# Reading a nanobody interface on the toxin CcdB

A phenylalanine sits on a loop of the toxin CcdB from Burkholderiales, between a stretch of β-strand and a helix that bears an aspartate. A nanobody (VHH) of 125 residues approaches this site with its CDR2 and CDR3 loops. Every structure and binding effect described here is computed, and none has been measured.

Target sequence: MARFDLYLNPNEDSRNSTPYVVDVQSDHVGSLPTRVVIPLRRSNLLGYTGAPSDLLPSFVIDGEDCFLDTPAMAAVPAGVLGKRIGSLGEFRGLIADARDRLFGGY

Starting nanobody: QVQLQESGGGLVQPGGSLRLSCAASGFTASTWSMGWFRQAPGKEREFVAASIAKYGITNYADSVKGRFTISTDNAKNTVYLQMNSLNSGDTAVYYCAATRKYYTNYARESNYKYWGQGTQVTVSS

The two are predicted to dock like this:
């Protein structure tokens, strides 16, 4: 379990609209009982096509056209995250920019 | 309107070097997924290199790794492919490709929405 690891959405009821979550919690605090994750939602659920791409970057994962729903980040119990199915670690700068867009001014 | 225009192709001897350019307009090339693909006569188009320059992300096909370098000049909004140690297997039409989305499979050509017209590279003695 490492930062930027990719999981199936642990909530099966929302998995059709939100197929994945990405762990964005620092590895320096990896022993906590929770992980902060950001949901990856199907792009057909984006309510407007003009959404800032730096806040809600688009990803395609296993053929699924998704966006990082940065404002919907949340803590989940570490035990509900199942098997790691991949990683977004090479996109860490893009994800950090999305976080900064949400919490910083510019 | 998104447009890509390749240049710099030509005839080169084996072991030689060539730099291809892809002038981009209508978007900022350094923040998009940019790719180079090539197609030899009678073969399917194949991946060569990809980058997201703002984040320092580069990826190469195994057949060109160590010989080719993808780069971006932000001031000119231009993506380059520096090709060194060329051999006859590098003869192809080279295409620049672009997409706004970020793909974990950067080598799949169907992931790229915008394409240039191509530039011919010929390696012959």

Residues are numbered sequentially along each chain, not by an antibody scheme. Mutations are always in the nanobody, and each design is made from and compared with the running best, initially the starting sequence.

## 1. Tyr102Phe

Tyr102 in CDR3 rests against the target's Pro57, Phe59, Phe91 and Leu94, and its backbone hydrogen-bonds to those of Ser58 and Val60. What happens when it loses its hydroxyl?

The mutation is predicted to weaken binding, and the nanobody has no reliable placement. The contacts do not explain this, since phenylalanine keeps both ring and backbone.

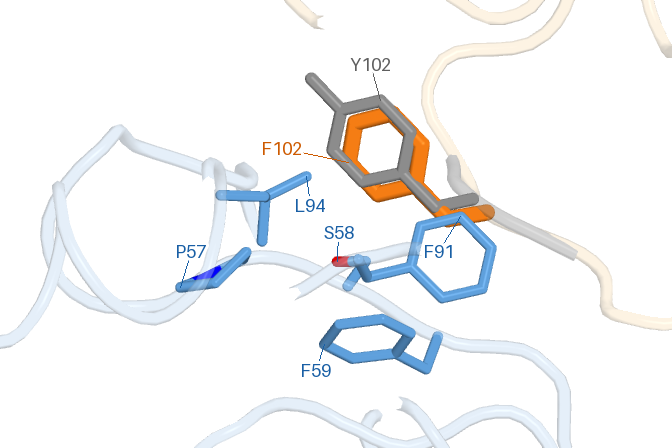
Tyr102Phe beside target Pro57, Phe59, Phe91 and Leu94, with the old side chain gray, the new one orange and target residues blue. Here and below, any dashes link polar atoms that lie close in one sampled model; the description keeps to bonds found in a majority of the models.

## 2. Ile57Leu

Ile57 in CDR2 leans on the target's Phe91. Can its isomer leucine stand in?

Leucine is predicted to diminish binding, leaving the pose uncertain. The two are similarly hydrophobic, so the position of the branch may matter here.

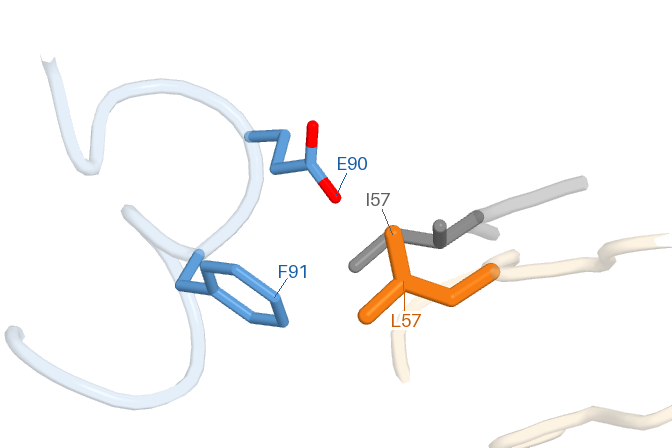
Ile57Leu with target Glu90 and Phe91.

## 3. Arg100Leu + Tyr102Glu

Arg100 in CDR3 hydrogen-bonds to the target's Ser53, while Tyr102 fills the patch around Phe59 and Phe91. How do leucine and glutamate fare in their places?

Together they are predicted to weaken binding, and no trustworthy complex emerges. Burying a carboxylate among nonpolar residues is probably costly, though the two effects cannot be separated.

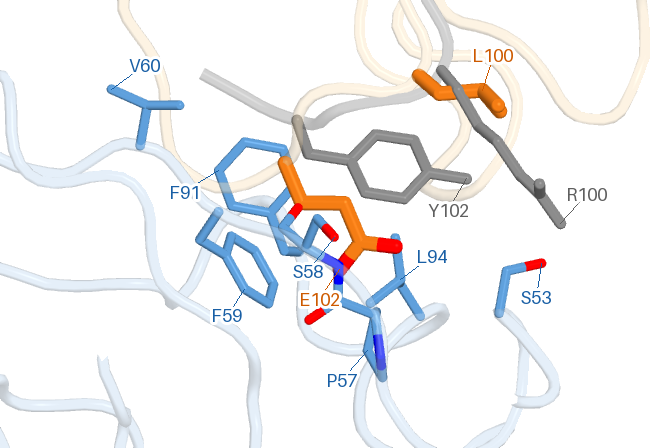
Arg100Leu + Tyr102Glu laid onto the earlier pose, near target Ser53, Phe59, Phe91 and Leu94.

## 4. Tyr55His + Tyr102Trp

Tyr55 in CDR2 lies along the target helix at Gly93, Leu94 and Asp97, hydrogen-bonding to the aspartate. Tyr102 also reaches Leu94. Will different aromatic rings serve?

This design is predicted to diminish binding, and its position is unresolved. Histidine may fall short of Asp97, or tryptophan may crowd the patch.

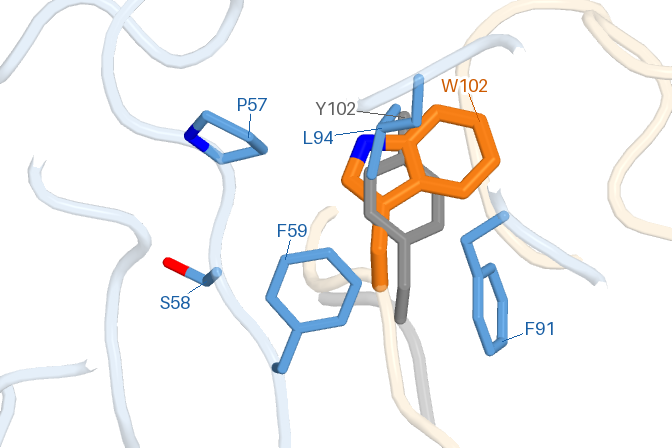
Tyr102Trp among target Pro57, Phe59, Phe91 and Leu94.

## 5. Arg100Asp + Thr104Pro

Arg100 bonds to the target's Ser53, and Thr104 only grazes Val60, Leu88 and Phe91. What do a charge reversal and a proline do to CDR3?

Predicted binding is about unchanged, so neither is carried forward. Asp100 finds no lasting partner, Pro104 settles against Phe91, and the nanobody's Lys101 gains contact with Val60. Either the Ser53 bond matters little or the new packing offsets its loss.

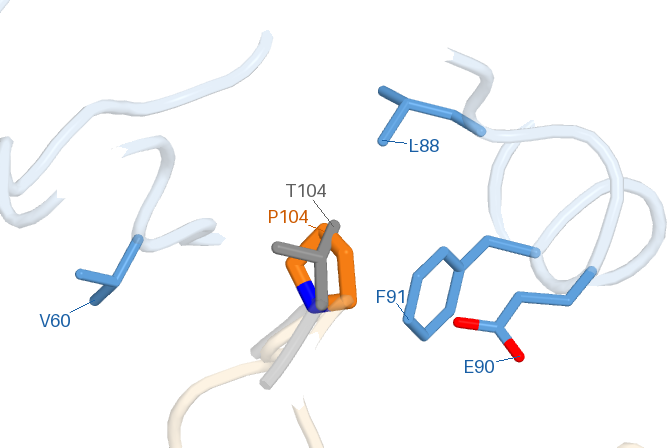
Thr104Pro near target Val60, Leu88 and Phe91.

## 6. Lys101His

Lys101 in CDR3 lies against the target's Ser58 and Asp65, forming a salt bridge with the latter. Is histidine a workable substitute?

The swap is predicted to weaken binding, with no dependable pose. Histidine is shorter and mostly uncharged, so it may give up the salt bridge without supplying a suitable contact in return.

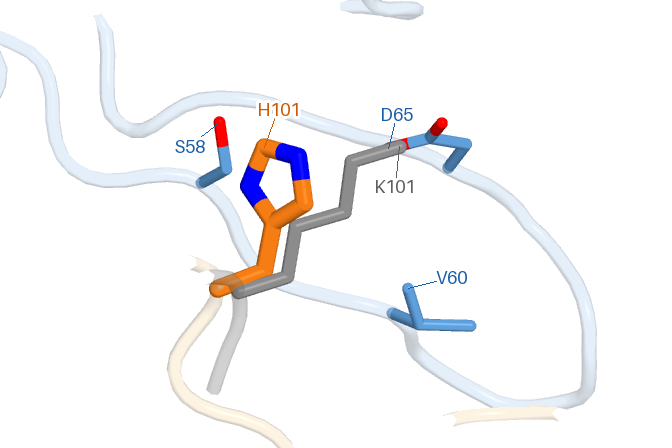
Lys101His laid onto the earlier pose, with target Ser58, Val60 and Asp65.

## 7. Tyr55Asn + Tyr102Leu

Tyr55 covers the target helix and bonds to Asp97, and Tyr102 meets Phe59, Phe91 and Leu94. Can a small polar residue and an aliphatic one take over?

The pair is predicted to diminish binding, and the arrangement becomes doubtful. Both replacements are smaller and probably cover less of the nonpolar surface.

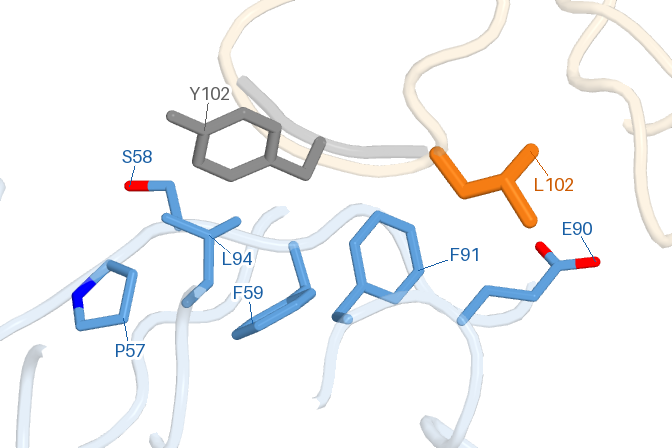
Tyr102Leu with target Pro57, Phe59, Phe91 and Leu94.

## 8. Tyr55Pro

Tyr55 touches the target's Gly93, Leu94 and Asp97. What follows if proline replaces it?

Proline is predicted to weaken binding, and the nanobody is not convincingly placed. It offers neither a broad ring nor a donor for Asp97, and it may also distort CDR2.

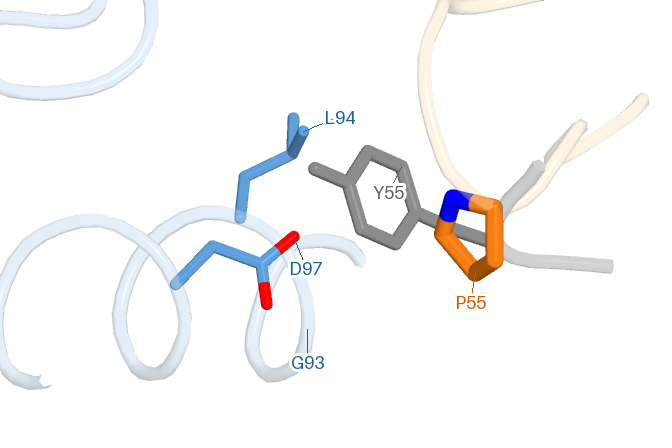
Tyr55Pro beside target Gly93, Leu94 and Asp97.

## 9. Lys54Tyr + Tyr55Phe

Both positions engage the target's Asp97, Lys54 through a salt bridge and Tyr55 through a hydrogen bond. How does this new pair of rings compare?

It is predicted to diminish binding and yields no credible pose. Removing the charge and the original hydroxyl together plausibly leaves Asp97 without a well-placed partner.

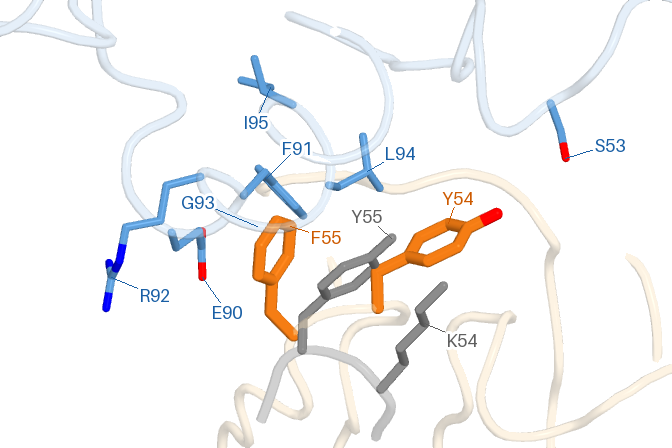
Lys54Tyr + Tyr55Phe laid onto the earlier pose, near target Phe91, Gly93 and Leu94.

## 10. Tyr102Leu + Tyr103Leu

Tyr102 occupies the target's Phe59, Phe91 and Leu94 patch, and its neighbor Tyr103 rests on Val60. Are two leucines enough?

The design is predicted to weaken binding, with the pose again in doubt. Design 7 also carries Leu102, which makes the lost ring there a suspect, although neither design isolates it.

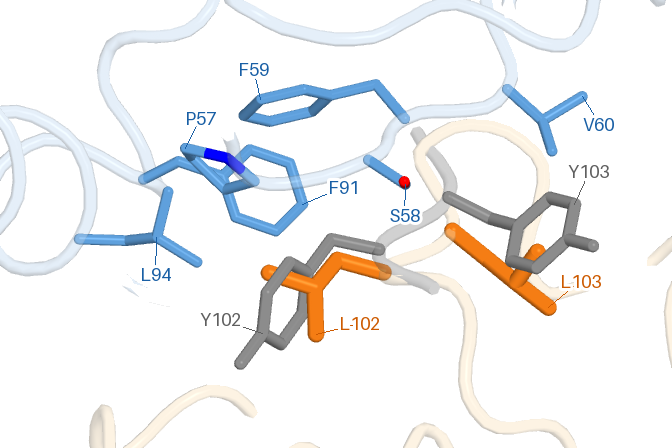
Tyr102Leu + Tyr103Leu with target Phe59, Val60, Phe91 and Leu94.

## 11. Arg100Glu + Lys101Val

Arg100 bonds to the target's Ser53, and Lys101 pairs with Asp65. What is the effect of replacing both positive charges?

The change is predicted to diminish binding, and no settled placement results. Design 5 tolerates an acid at position 100, so suspicion falls more on valine, which cannot hydrogen-bond to Asp65 through its side chain.

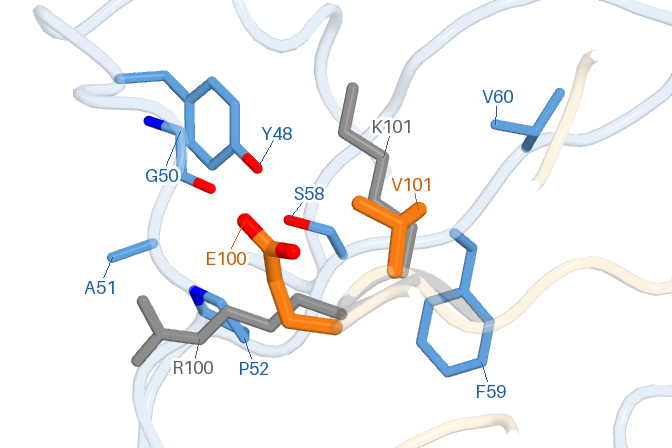
Arg100Glu + Lys101Val near target Pro52, Ser58 and Val60.

## 12. Tyr103Leu + Thr104Val

Tyr103 contacts the target's Val60, while Thr104 brushes Val60, Leu88 and Phe91. What if both become aliphatic?

No clear change in binding is predicted, and the running best stays. Leu103 still meets Val60, while Val104 forms a backbone hydrogen bond with Val60 and touches Ile61 and Phe91. The nanobody's Lys101 also reaches Val60, and its Asn105 bonds to the backbone of the target's Asp62, but the Lys54 salt bridge to Asp97 disappears. Gains and losses may cancel.

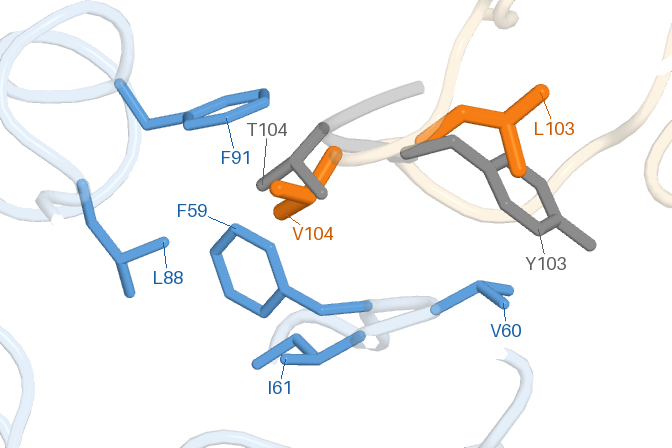
Tyr103Leu + Thr104Val with target Val60, Ile61, Leu88 and Phe91.

## 13. Tyr55Phe

Tyr55 spans the target's Gly93 and Leu94 and hydrogen-bonds to Asp97. Is the ring alone sufficient?

Dropping the hydroxyl is predicted to weaken binding, and the pose is unreliable. Because nothing else changes, the bond to Asp97 is the likely loss, consistent with the other replacements at position 55.

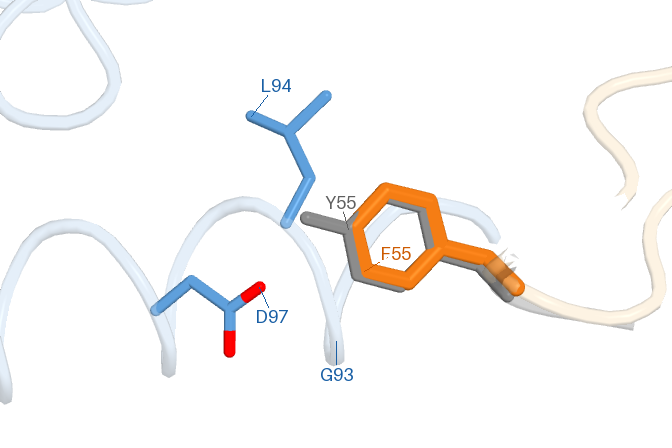
Tyr55Phe beside target Gly93, Leu94 and Asp97.

## 14. Lys101Asn + Tyr103Ser

Lys101 touches the target's Ser58 and forms the salt bridge to Asp65, and Tyr103 rests on Val60. How do two smaller polar residues perform?

They are predicted to boost binding greatly, and this design becomes the running best. Asn101 hydrogen-bonds to Asp65 and lies against Val60, while Ser103 only skims Val60 and Phe91. Less bulk may let CDR3 sit better along the strand, but the contacts do not explain so large a gain, and neither mutation can be credited alone.

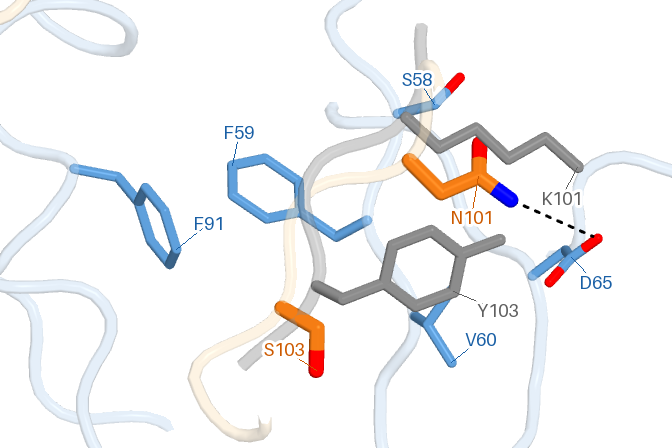
Lys101Asn + Tyr103Ser with target Ser58, Val60, Asp65 and Phe91.

## 15. Asn101Tyr + Tyr102Phe

Asn101 meets the target's Val60 and Asp65. Tyr102 now touches Phe59, Phe91 and Leu94, with its backbone bonded to Ser58 and Val60. What do tyrosine and phenylalanine bring?

The combination is predicted to strengthen binding and becomes the running best. Tyr101 hydrogen-bonds to Ser43 and spreads across Ser43, Ser58, Phe59, Val60 and Asp65, while Phe102 keeps its predecessor's contacts. Elsewhere in the nanobody, Lys113 gains a salt bridge to Asp65, and Arg100 loses contact with the target's Pro52.

The wider footprint at position 101 is a plausible cause, though it is not tested alone. Tyr102Phe is unfavorable in design 1, so its effect either depends on its neighbors or is outweighed here.

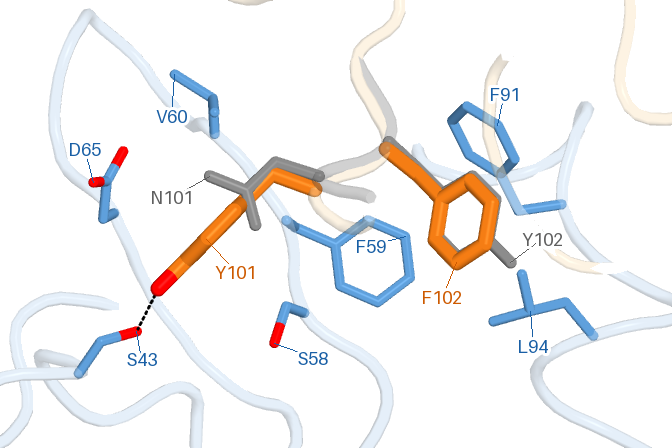
Asn101Tyr + Tyr102Phe with target Ser43, Phe59, Val60, Asp65 and Phe91.

## 16. Tyr106Arg

Tyr106 in CDR3 makes no persistent contact with the target. Does arginine there make a difference?

Arginine is predicted to boost binding, and the mutation is kept. Arg106 forms a salt bridge with the target's Glu90, and the nanobody's Ile57 regains contact with Phe91. The long, positive side chain probably helps by reaching an acid at the rim of the site.

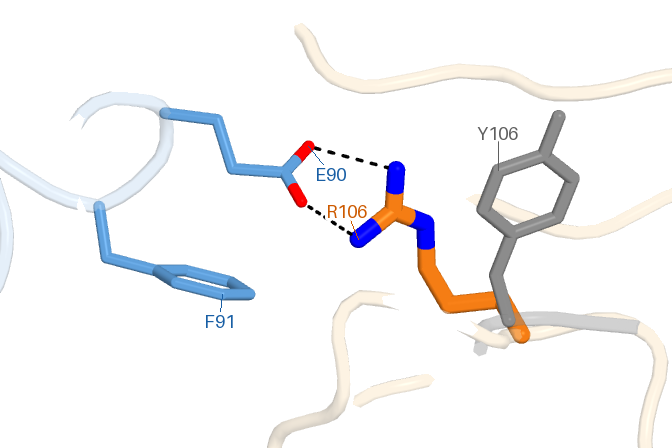
Tyr106Arg with target Glu90 and Phe91.

## The resulting nanobody

Design 16 is the overall best. It differs from the start by Lys101Tyr + Tyr102Phe + Tyr103Ser + Tyr106Arg, has a confidently modelled interface, and is predicted to strengthen binding greatly relative to the starting nanobody.

Final sequence: QVQLQESGGGLVQPGGSLRLSCAASGFTASTWSMGWFRQAPGKEREFVAASIAKYGITNYADSVKGRFTISTDNAKNTVYLQMNSLNSGDTAVYYCAATRYFSTNRARESNYKYWGQGTQVTVSS

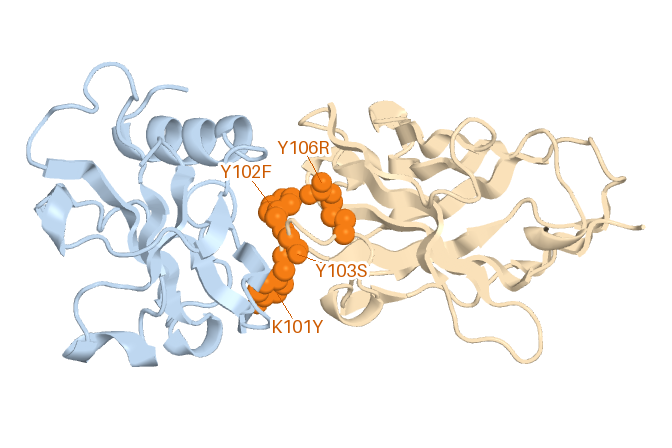
The whole final complex, with the target pale blue, the nanobody pale orange and side chains that differ from the start as orange spheres.

## What CcdB wants from a binder

At the center, the predictions favor a tyrosine or phenylalanine at nanobody position 102, facing the target's Phe59, Phe91 and Leu94, with its backbone paired to Ser58 and Val60. Beside it, they favor a residue at 101 that can hydrogen-bond, best of all the tyrosine that covers the strand and reaches Ser43, together with a small serine at 103. In CDR2, they favor Ile57 against Phe91 and Tyr55 along the helix, with its hydroxyl available to Asp97.

Around the rim, the favored design matches target acids with positive side chains: Lys54 with Asp97, Arg106 with Glu90 and Lys113 with Asp65. The nanobody's Arg100 ends up bonded to Ser58 and its Asn111 against Val60, though positions 100 and 104 appear to tolerate some change.

The predictions argue against replacing Tyr55, putting leucine at 57 or putting histidine at 101. Valine at 101 and glutamate, leucine or tryptophan at 102 also look unfavorable, though each appears only alongside another mutation.